The target is an SH3 domain-containing protein from Sphingomonas.

Target sequence: MKALFALTAAMLAALPASASAAGPIGGQFEMFDVAVQGNRVIGRYLEEQGTGPGRRCSFTFAGTLRPDGHAAVTAHGIGSPPLSGTLSLRNDELTLSLPQVNRVGGCSVPQGEPMSGTRTLTSPWIGLAQVTVPRARFRAAPTAKPSPRYVVQGDLVGILRHTGGAMLVEYASGEGRPIRGWIGTGEARSVAP

Starting binder sequence: MTKPRKMSRRAREALAAGDPDLRRRAVARVRSLIERFDTDLPNFESDEEIIAYLLKNNISVAA

Folding the sequences together gives this model.
């Protein structure tokens, strides 16, 4: 076949690599929820580990991604000062090294062991927010009437965009299809960078 | 792409071993999702069926 056919095949092979080179994309990596805006990354880790109060290891982290997908991050969790760590965010794999993670209340990760996750959801989240009201009902548009679907206080949502006093969010429970809808910006607190 | 969020090994082991707080939270979480959304989850007849489903499919329902 002619050179034109070979160029077309090369272009098809390059499309996946070009998509990867266009920058990392947010979503879920097992126990991690991740948002990316430009070179800024924000994440939340949550693992429930057993019997008794405080058996939930949960913290947020944020940093600036280098072109190679690595970032120095700062993590925040209950009962701990800010912790320093390193993030590797690749196509479908996330690795977080947080050597002092066990200073976070409820965390009991073996010392020095990196945490990792394989991607379970791809979504272009630019931020994360935690619902602060008892029920935040989804709307089909910023000013539309509320629908029967809602998220509850404590739920984490991915932010897709902001428009005035509303934001388009996505809730991914870990089972089934994620659900998108508009909620008021006052109905959830954004996870700080 | 969407896949179920996997449990950690420690969480799966604790759930399988019958950790009462984790089992209660997992059951409450699943029942809450069914109430709030149109899910494709089976019709569960007991809390034990919910737990068995989560373990069989290795699904985390942490918030």
């Amino acid at each position: 076949m002619k050179a034109l056919f070979a160029l077309t095949a090369a272009m098809l092979a390059a499309l996946p690599a070009s998509a990867s080179a266009a920058g990392p994309i947010g979503g879920q990596f097992e126990m991690f929820d991740v948002a990316v805006q430009g070179n800024r990354v924000i994440g939340r880790y949550l693992e429930e580990q057993g019997t008794g109060p405080g058996r939930r290891c949960s913290f947020t982290f944020a940093g600036t991604l280098r072109p190679d997908g690595h970032a120095a991050v700062t993590a925040h969790g209950i009962g701990s000062p800010p912790l320093s760590g390193t993030l590797s965010l690749r196509n479908d794999e996330l690795t977080l090294s947080l050597p002092q993670v066990n200073r976070v209340g409820g965390c009991s990760v073996p010392q020095g062991e990196p945490m990792s996750g394989t991607r379970t959801l791809t979504s272009p989240w630019i931020g994360l927010a935690q619902v602060t009201v008892p029920r935040a009902r989804f709307r089909a548009a910023p000013t539309a009437k509320p629908s029967p679907r809602y998220v509850v206080q404590g739920d984490l949502v991915g932010i897709l965009r902001h428009t005035g006093g509303a934001m388009l969010v996505e809730y991914a429970s870990g089972e089934g299809r994620p659900i998108r809808g508009w909620i008021g910006t006052g109905e959830a607190r954004s996870v700080a960078p | 792409m969407t896949k179920p969020r996997k449990m950690s090994r420690r969480a799966r082991e604790a759930l399988a071993a019958g950790d009462p707080d984790l089992r209660r939270r997992a059951v409450a979480r699943v029942r809450s999702l069914i109430e709030r959304f149109d899910t494709d989850l089976p019709n569960f007849e007991s809390d034990e069926e919910i737990i068995a489903y989560l373990l069989k499919n290795n699904i985390s329902v942490a918030a």

All structures and binding outcomes described here are computational predictions, and none comes from an experiment.

The first variant is Arg10Ile, in the binder's first helix. In the starting design, which serves as the baseline, Arg10 forms a salt bridge with target Glu47, packs against Gln49 and hydrogen-bonds to the backbone of Ser108. The substitution reduces predicted binding. Isoleucine retains only the contact with Gln49. Its side chain has neither a charge nor a hydrogen-bond donor, so the loss of the polar interactions is the likely cause. Arg10 stays.

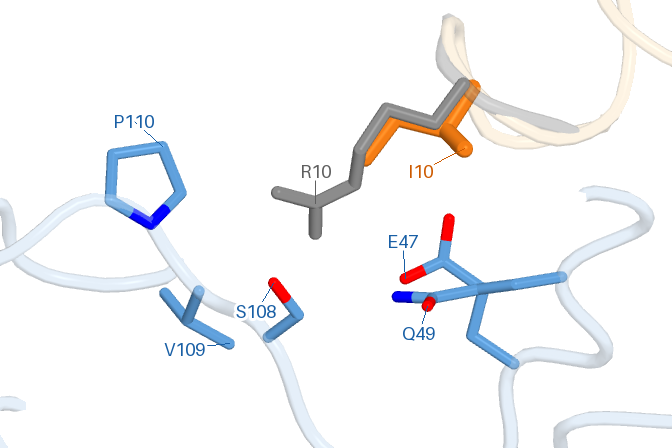
Arg10Ile, with the old side chain in gray, the new one in orange and target residues, including Glu47, Gln49 and Ser108, in blue. Only one of the repeated predictions is pictured each time, with dashes for its possible hydrogen bonds; only those that persist from model to model count as bonds in the text.

Thr2Ile alters the binder's N-terminal loop, where threonine lies against target Leu121 and Pro178. The result is a predicted gain. Isoleucine touches the same residues, although the binder's Ala63 gives up a backbone hydrogen bond to target Arg44. Threonine and isoleucine both branch at the β-carbon, but isoleucine is larger and carries no hydroxyl, which probably suits these nonpolar neighbors better. Ile2 becomes part of the baseline.

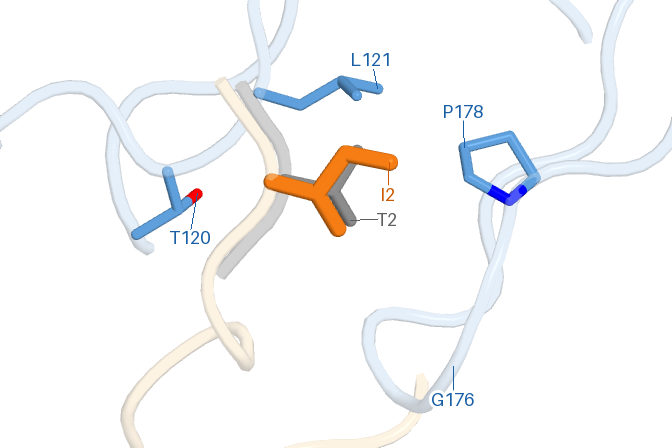
Thr2Ile beside target Thr120, Leu121, Gly176 and Pro178.

One residue along, Lys3Arg replaces a lysine that rests on target Thr120 and shares a backbone hydrogen bond with it. Predicted binding is essentially unchanged. Arginine preserves both interactions, while binder Lys6 picks up a contact with target Glu30 and binder Asp19 a salt bridge with target Arg55. These additions bring no evident benefit. The two long, positive side chains appear interchangeable here, and the baseline keeps lysine.

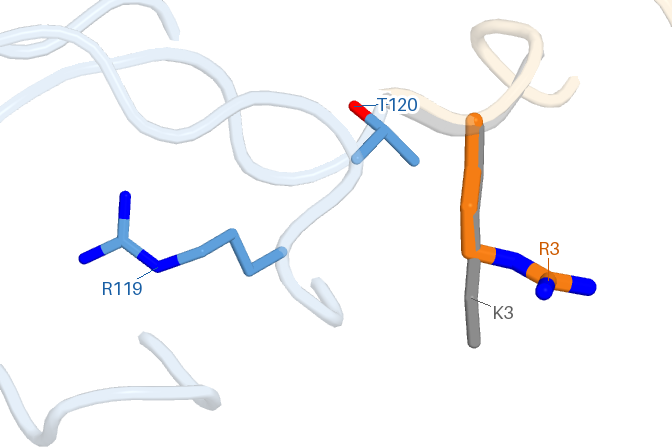
Lys3Arg with target Arg119 and Thr120.

Lys3Ile puts a branched, nonpolar residue in place of the same lysine on target Thr120. This variant is predicted to bind much more weakly and is set aside. The local packing and backbone hydrogen bond survive, so the contacts at position 3 do not explain the drop. Elsewhere, binder Arg5 stops packing on target Gly174 and binder Tyr53 loses its hydrogen bond to target Glu175, while Ile2 reaches target Gly176 and Arg177 and Ala63 regains its bond to Arg44. Since arginine is tolerated, the position may need length, flexibility or positive charge.

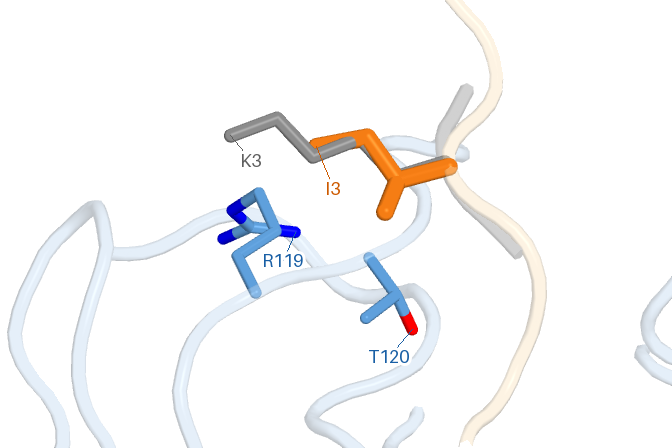
Lys3Ile with target Arg119 and Thr120.

In Pro4Phe, the binder residue being replaced is a loop proline that only grazes target Thr120 and Gly174. A large predicted loss follows. The variant cannot be placed on the target with confidence, so there are no new contacts to interpret. Proline may hold the N-terminal loop in a useful shape, or the phenyl ring may simply be too bulky. Pro4 is retained, and it shows that a residue can matter even when it makes little contact.

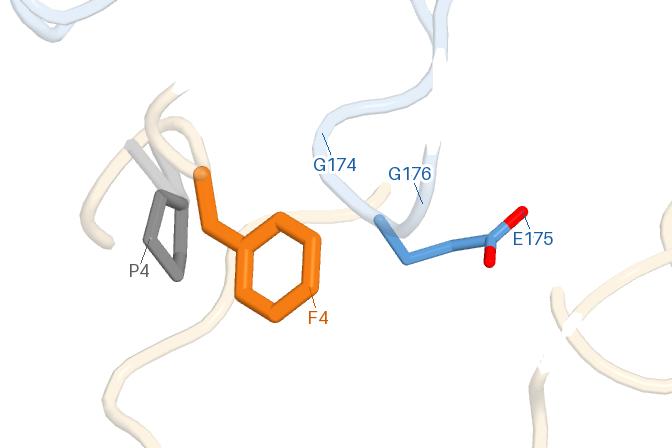
Pro4Phe near target Gly174, Glu175 and Gly176.

Asp21Ala removes a carboxylate from the binder's second helix, where it makes only glancing contact with target Gly52 and Pro53. The variant underperforms the baseline in silico. Alanine settles against target Thr51 and binder Leu22 against target Gly50, but binder Tyr53 no longer hydrogen-bonds to target Glu175. The contacts offer no clear explanation. Aspartate often stabilizes the beginning of a helix, which is one possible reason, and it remains in the design.

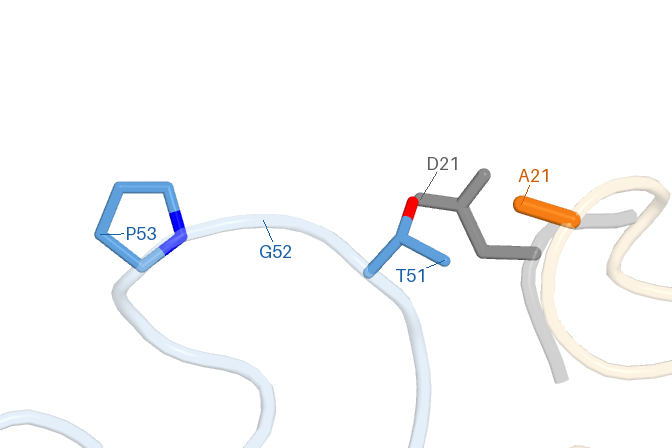
Asp21Ala by target Thr51, Gly52 and Pro53.

Arg5Gly takes the side chain off a well-connected residue in the binder's N-terminal loop. Arg5 packs against target Gln28, Glu30 and Gly174, hydrogen-bonds to the backbone of Glu30 and forms a salt bridge with Asp33, despite the like charge of target Arg44 nearby. Its own backbone bonds to that of Gly174. Predicted binding is sharply reduced, and no reliable bound arrangement emerges. Glycine can replace none of the side-chain interactions and may also loosen the loop, so the baseline is left as it is.

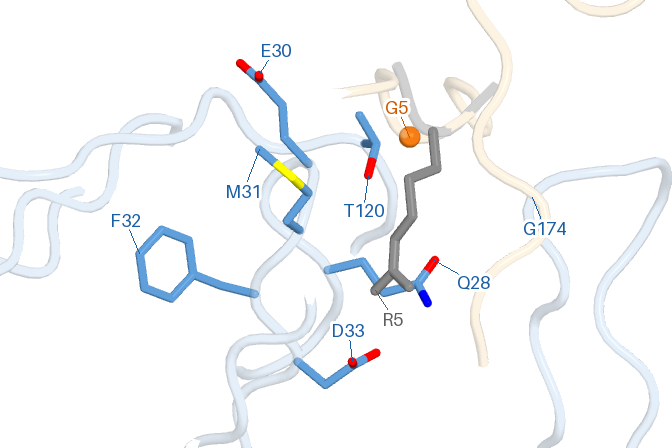
Arg5Gly among target Gln28, Glu30, Asp33 and Gly174.

At the start of the binder chain, Met1Tyr replaces a residue that lies against target Arg119 and Thr120 and makes a backbone hydrogen bond with Thr122. The variant performs about as well as the baseline in silico. Tyrosine reproduces all these interactions, although binder Arg5 loses touch with target Gln28. The backbone pairing probably matters more here than which large side chain accompanies it. Methionine is kept.

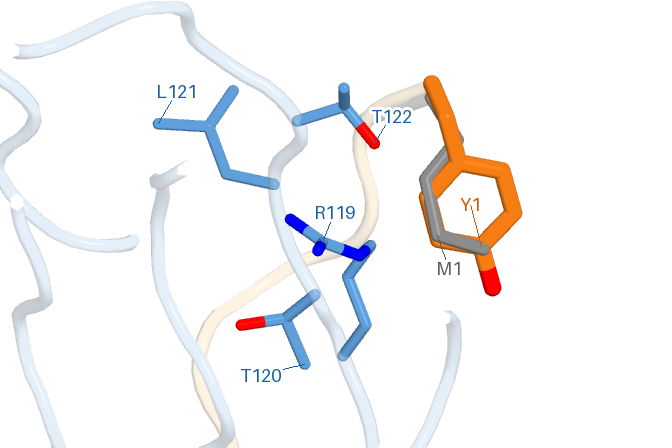
Met1Tyr along target Arg119, Thr120, Leu121 and Thr122.

Leu33Ile swaps one isomer for another in the binder's second helix, where leucine packs on target Tyr171 and Ser173. The outcome is a predicted loss. Isoleucine still meets Ser173 but no longer reaches Tyr171. Moving the branch closer to the backbone changes the shape of the side chain and is less favorable in a helix, and either effect could contribute. Leu33 stays.

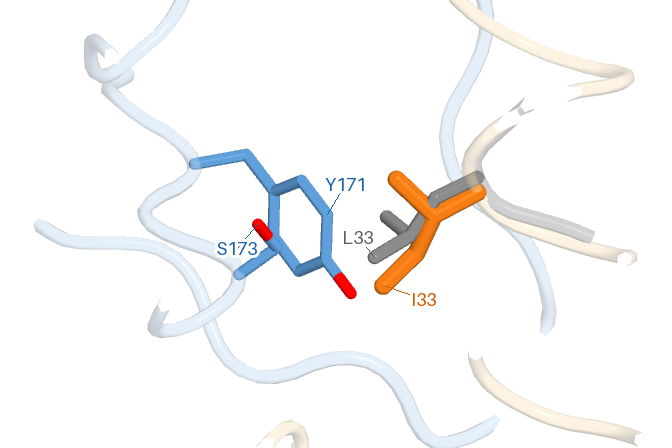
Leu33Ile facing target Tyr171 and Ser173.

Arg5Gln offers a neutral, polar side chain in place of the binder arginine that links target Gln28, Glu30, Asp33 and Gly174. Predicted binding falls steeply, and the model again finds no dependable placement for the binder. Glutamine can donate hydrogen bonds, but it is shorter and uncharged. Together with the glycine result, this suggests that the site depends on arginine's reach, its charge or both, and that polarity alone is insufficient. Arg5 is retained.

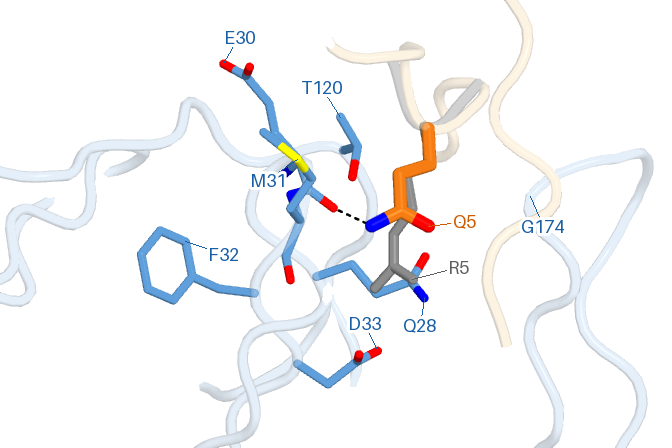
Arg5Gln among target Gln28, Glu30, Asp33 and Gly174.

Near the binder's C-terminus, Ala62Gly trims a loop residue whose backbone hydrogen-bonds to that of target Ser173. Predicted binding is improved. Glycine keeps this bond, and the neighboring Ala63 recovers its backbone hydrogen bond to target Arg44, while binder Leu33 loses contact with target Tyr171. Glycine's greater backbone freedom plausibly lets the tail fit more comfortably. Gly62 joins Ile2 in the baseline.

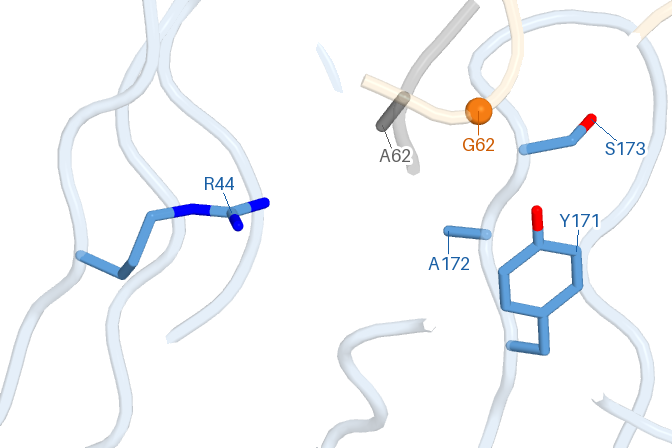
Ala62Gly with target Arg44, Tyr171, Ala172 and Ser173.

Leu41Trp enlarges a binder loop residue that leans on target Glu175. The variant underperforms by a wide margin in silico. Tryptophan still touches Glu175, but Gly62 loses its backbone bond to target Ser173. Binder Arg29 abandons target Glu48 for a salt bridge with Asp155 and a hydrogen bond to Tyr171, and binder Arg25 comes close to the like-charged target Arg56. Such scattered changes suggest that the large ring shifts how the binder sits. The baseline keeps Leu41.

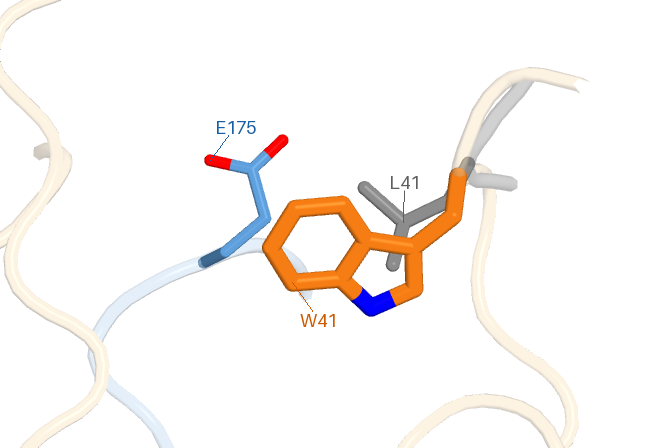
Leu41Trp next to target Glu175.

Ala11Ser adds a hydroxyl in the binder's first helix, where alanine only brushes target Glu48 and Gln49. This variant is predicted to bind more tightly. Serine forms a hydrogen bond to the backbone of Glu48, while binder Arg5 gives up its packing on target Gln28. The hydroxyl probably helps by engaging a nearby backbone group with very little added bulk. Ser11 is carried forward with Ile2 and Gly62.

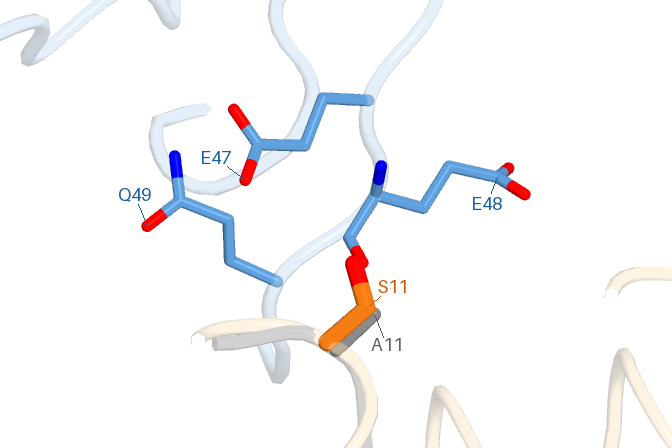
Ala11Ser beside target Glu47, Glu48 and Gln49.

Phe37Ile removes an aromatic ring from a binder loop, where it nestles against target Arg149, Tyr171 and Ile179. The predicted loss is large. Isoleucine holds on to Tyr171 and Ile179 but misses Arg149. Binder Arg29 again trades target Glu48 for Asp155 and Tyr171, Leu33 regains Tyr171, and Met1 loses its contact with target Thr120. A broad, flat ring seems to span this patch in a way that a smaller aliphatic group cannot, so Phe37 stays.

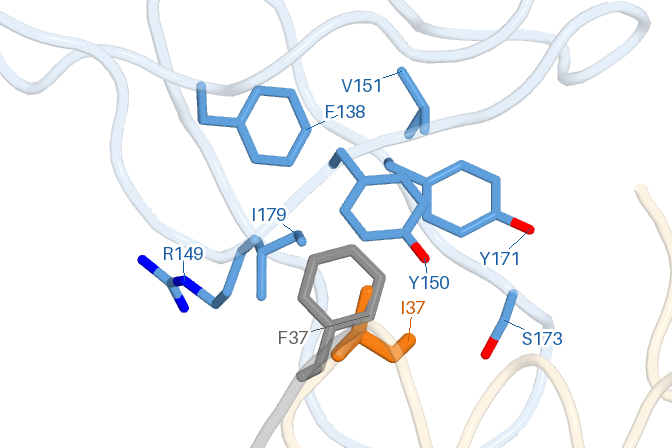
Phe37Ile with target residues including Arg149, Tyr171 and Ile179.

Leu33Met returns to the binder's second helix, where leucine in the current baseline packs only on target Ser173. Predicted binding is greatly reduced. Methionine keeps that contact and adds one with target Glu175, so the contacts alone do not account for the result. With isoleucine also disfavored, leucine's particular shape may be what fits, either against the target or within the binder. It is retained.

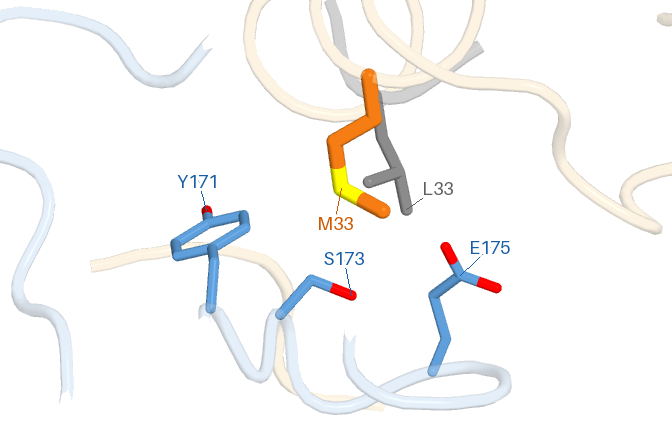
Leu33Met near target Tyr171, Ser173 and Glu175.

Arg25Val replaces an arginine in the same helix that forms a salt bridge with target Glu48 but also sits near the positive target Arg56. There is no appreciable change in predicted binding. Valine packs on target Gly50 and Thr51, binder Asp21 exchanges its contact with Thr51 for a salt bridge with target Arg55, and binder Arg5 loses its salt bridge with target Asp33. New contacts and relief from repulsion may offset the lost attractions. The baseline keeps Arg25.

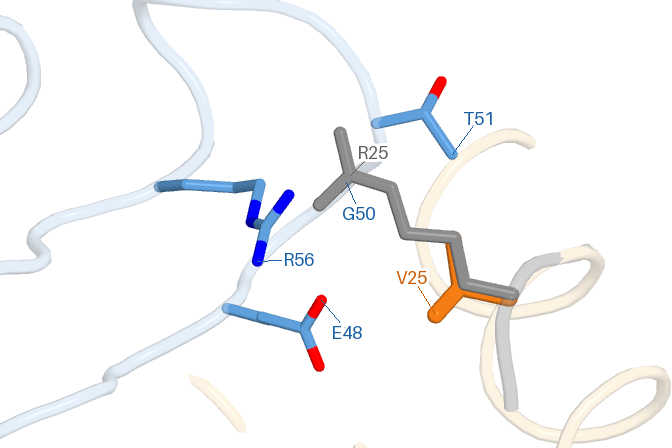
Arg25Val with target Glu48, Gly50, Thr51 and Arg56.

The best design overall is Thr2Ile+Ala11Ser+Ala62Gly. It far outperforms the starting binder in silico, and its interface is modelled with confidence.

Final binder sequence: MIKPRKMSRRSREALAAGDPDLRRRAVARVRSLIERFDTDLPNFESDEEIIAYLLKNNISVGA

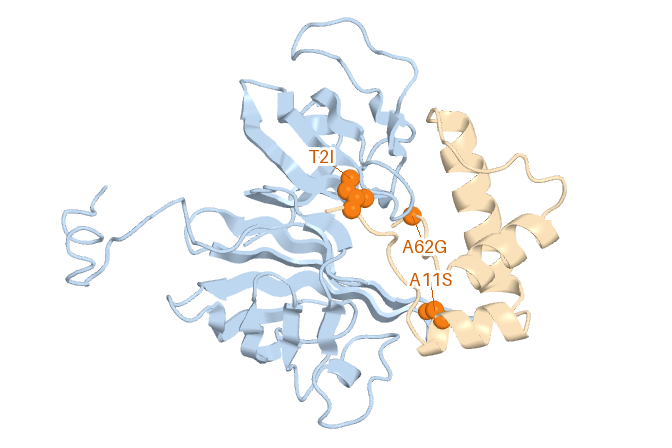
The whole final complex, with the target in pale blue, the binder in pale orange and the side chains that differ from the start as orange spheres.

For this target, the predictions favor a binder whose N-terminal backbone pairs with target Thr120 and Thr122, with a nonpolar isoleucine at position 2 against Leu121 and Pro178, lysine or arginine at 3, and proline at 4. They favor arginine at 5 for target Glu30, Asp33 and Gly174, arginine at 10 for Glu47 and Ser108, and a small hydrogen-bond donor at 11 for the Glu48 backbone. Further along, they favor aspartate at 21, leucine at 33 and 41, an aromatic ring at 37 against target Arg149, Tyr171 and Ile179, and glycine at 62 beside Ser173. Binder Arg36 also contacts target Tyr150, Val152 and Asp155, but its importance is untested, while positions 1 and 25 tolerate the alternatives tried.

The predictions argue against removing the positive side chains at binder positions 3, 5 and 10, introducing bulky rings at 4 or 41, reshaping Leu33 or shrinking Phe37. The predicted gains all come from modest substitutions that leave the main anchors in place.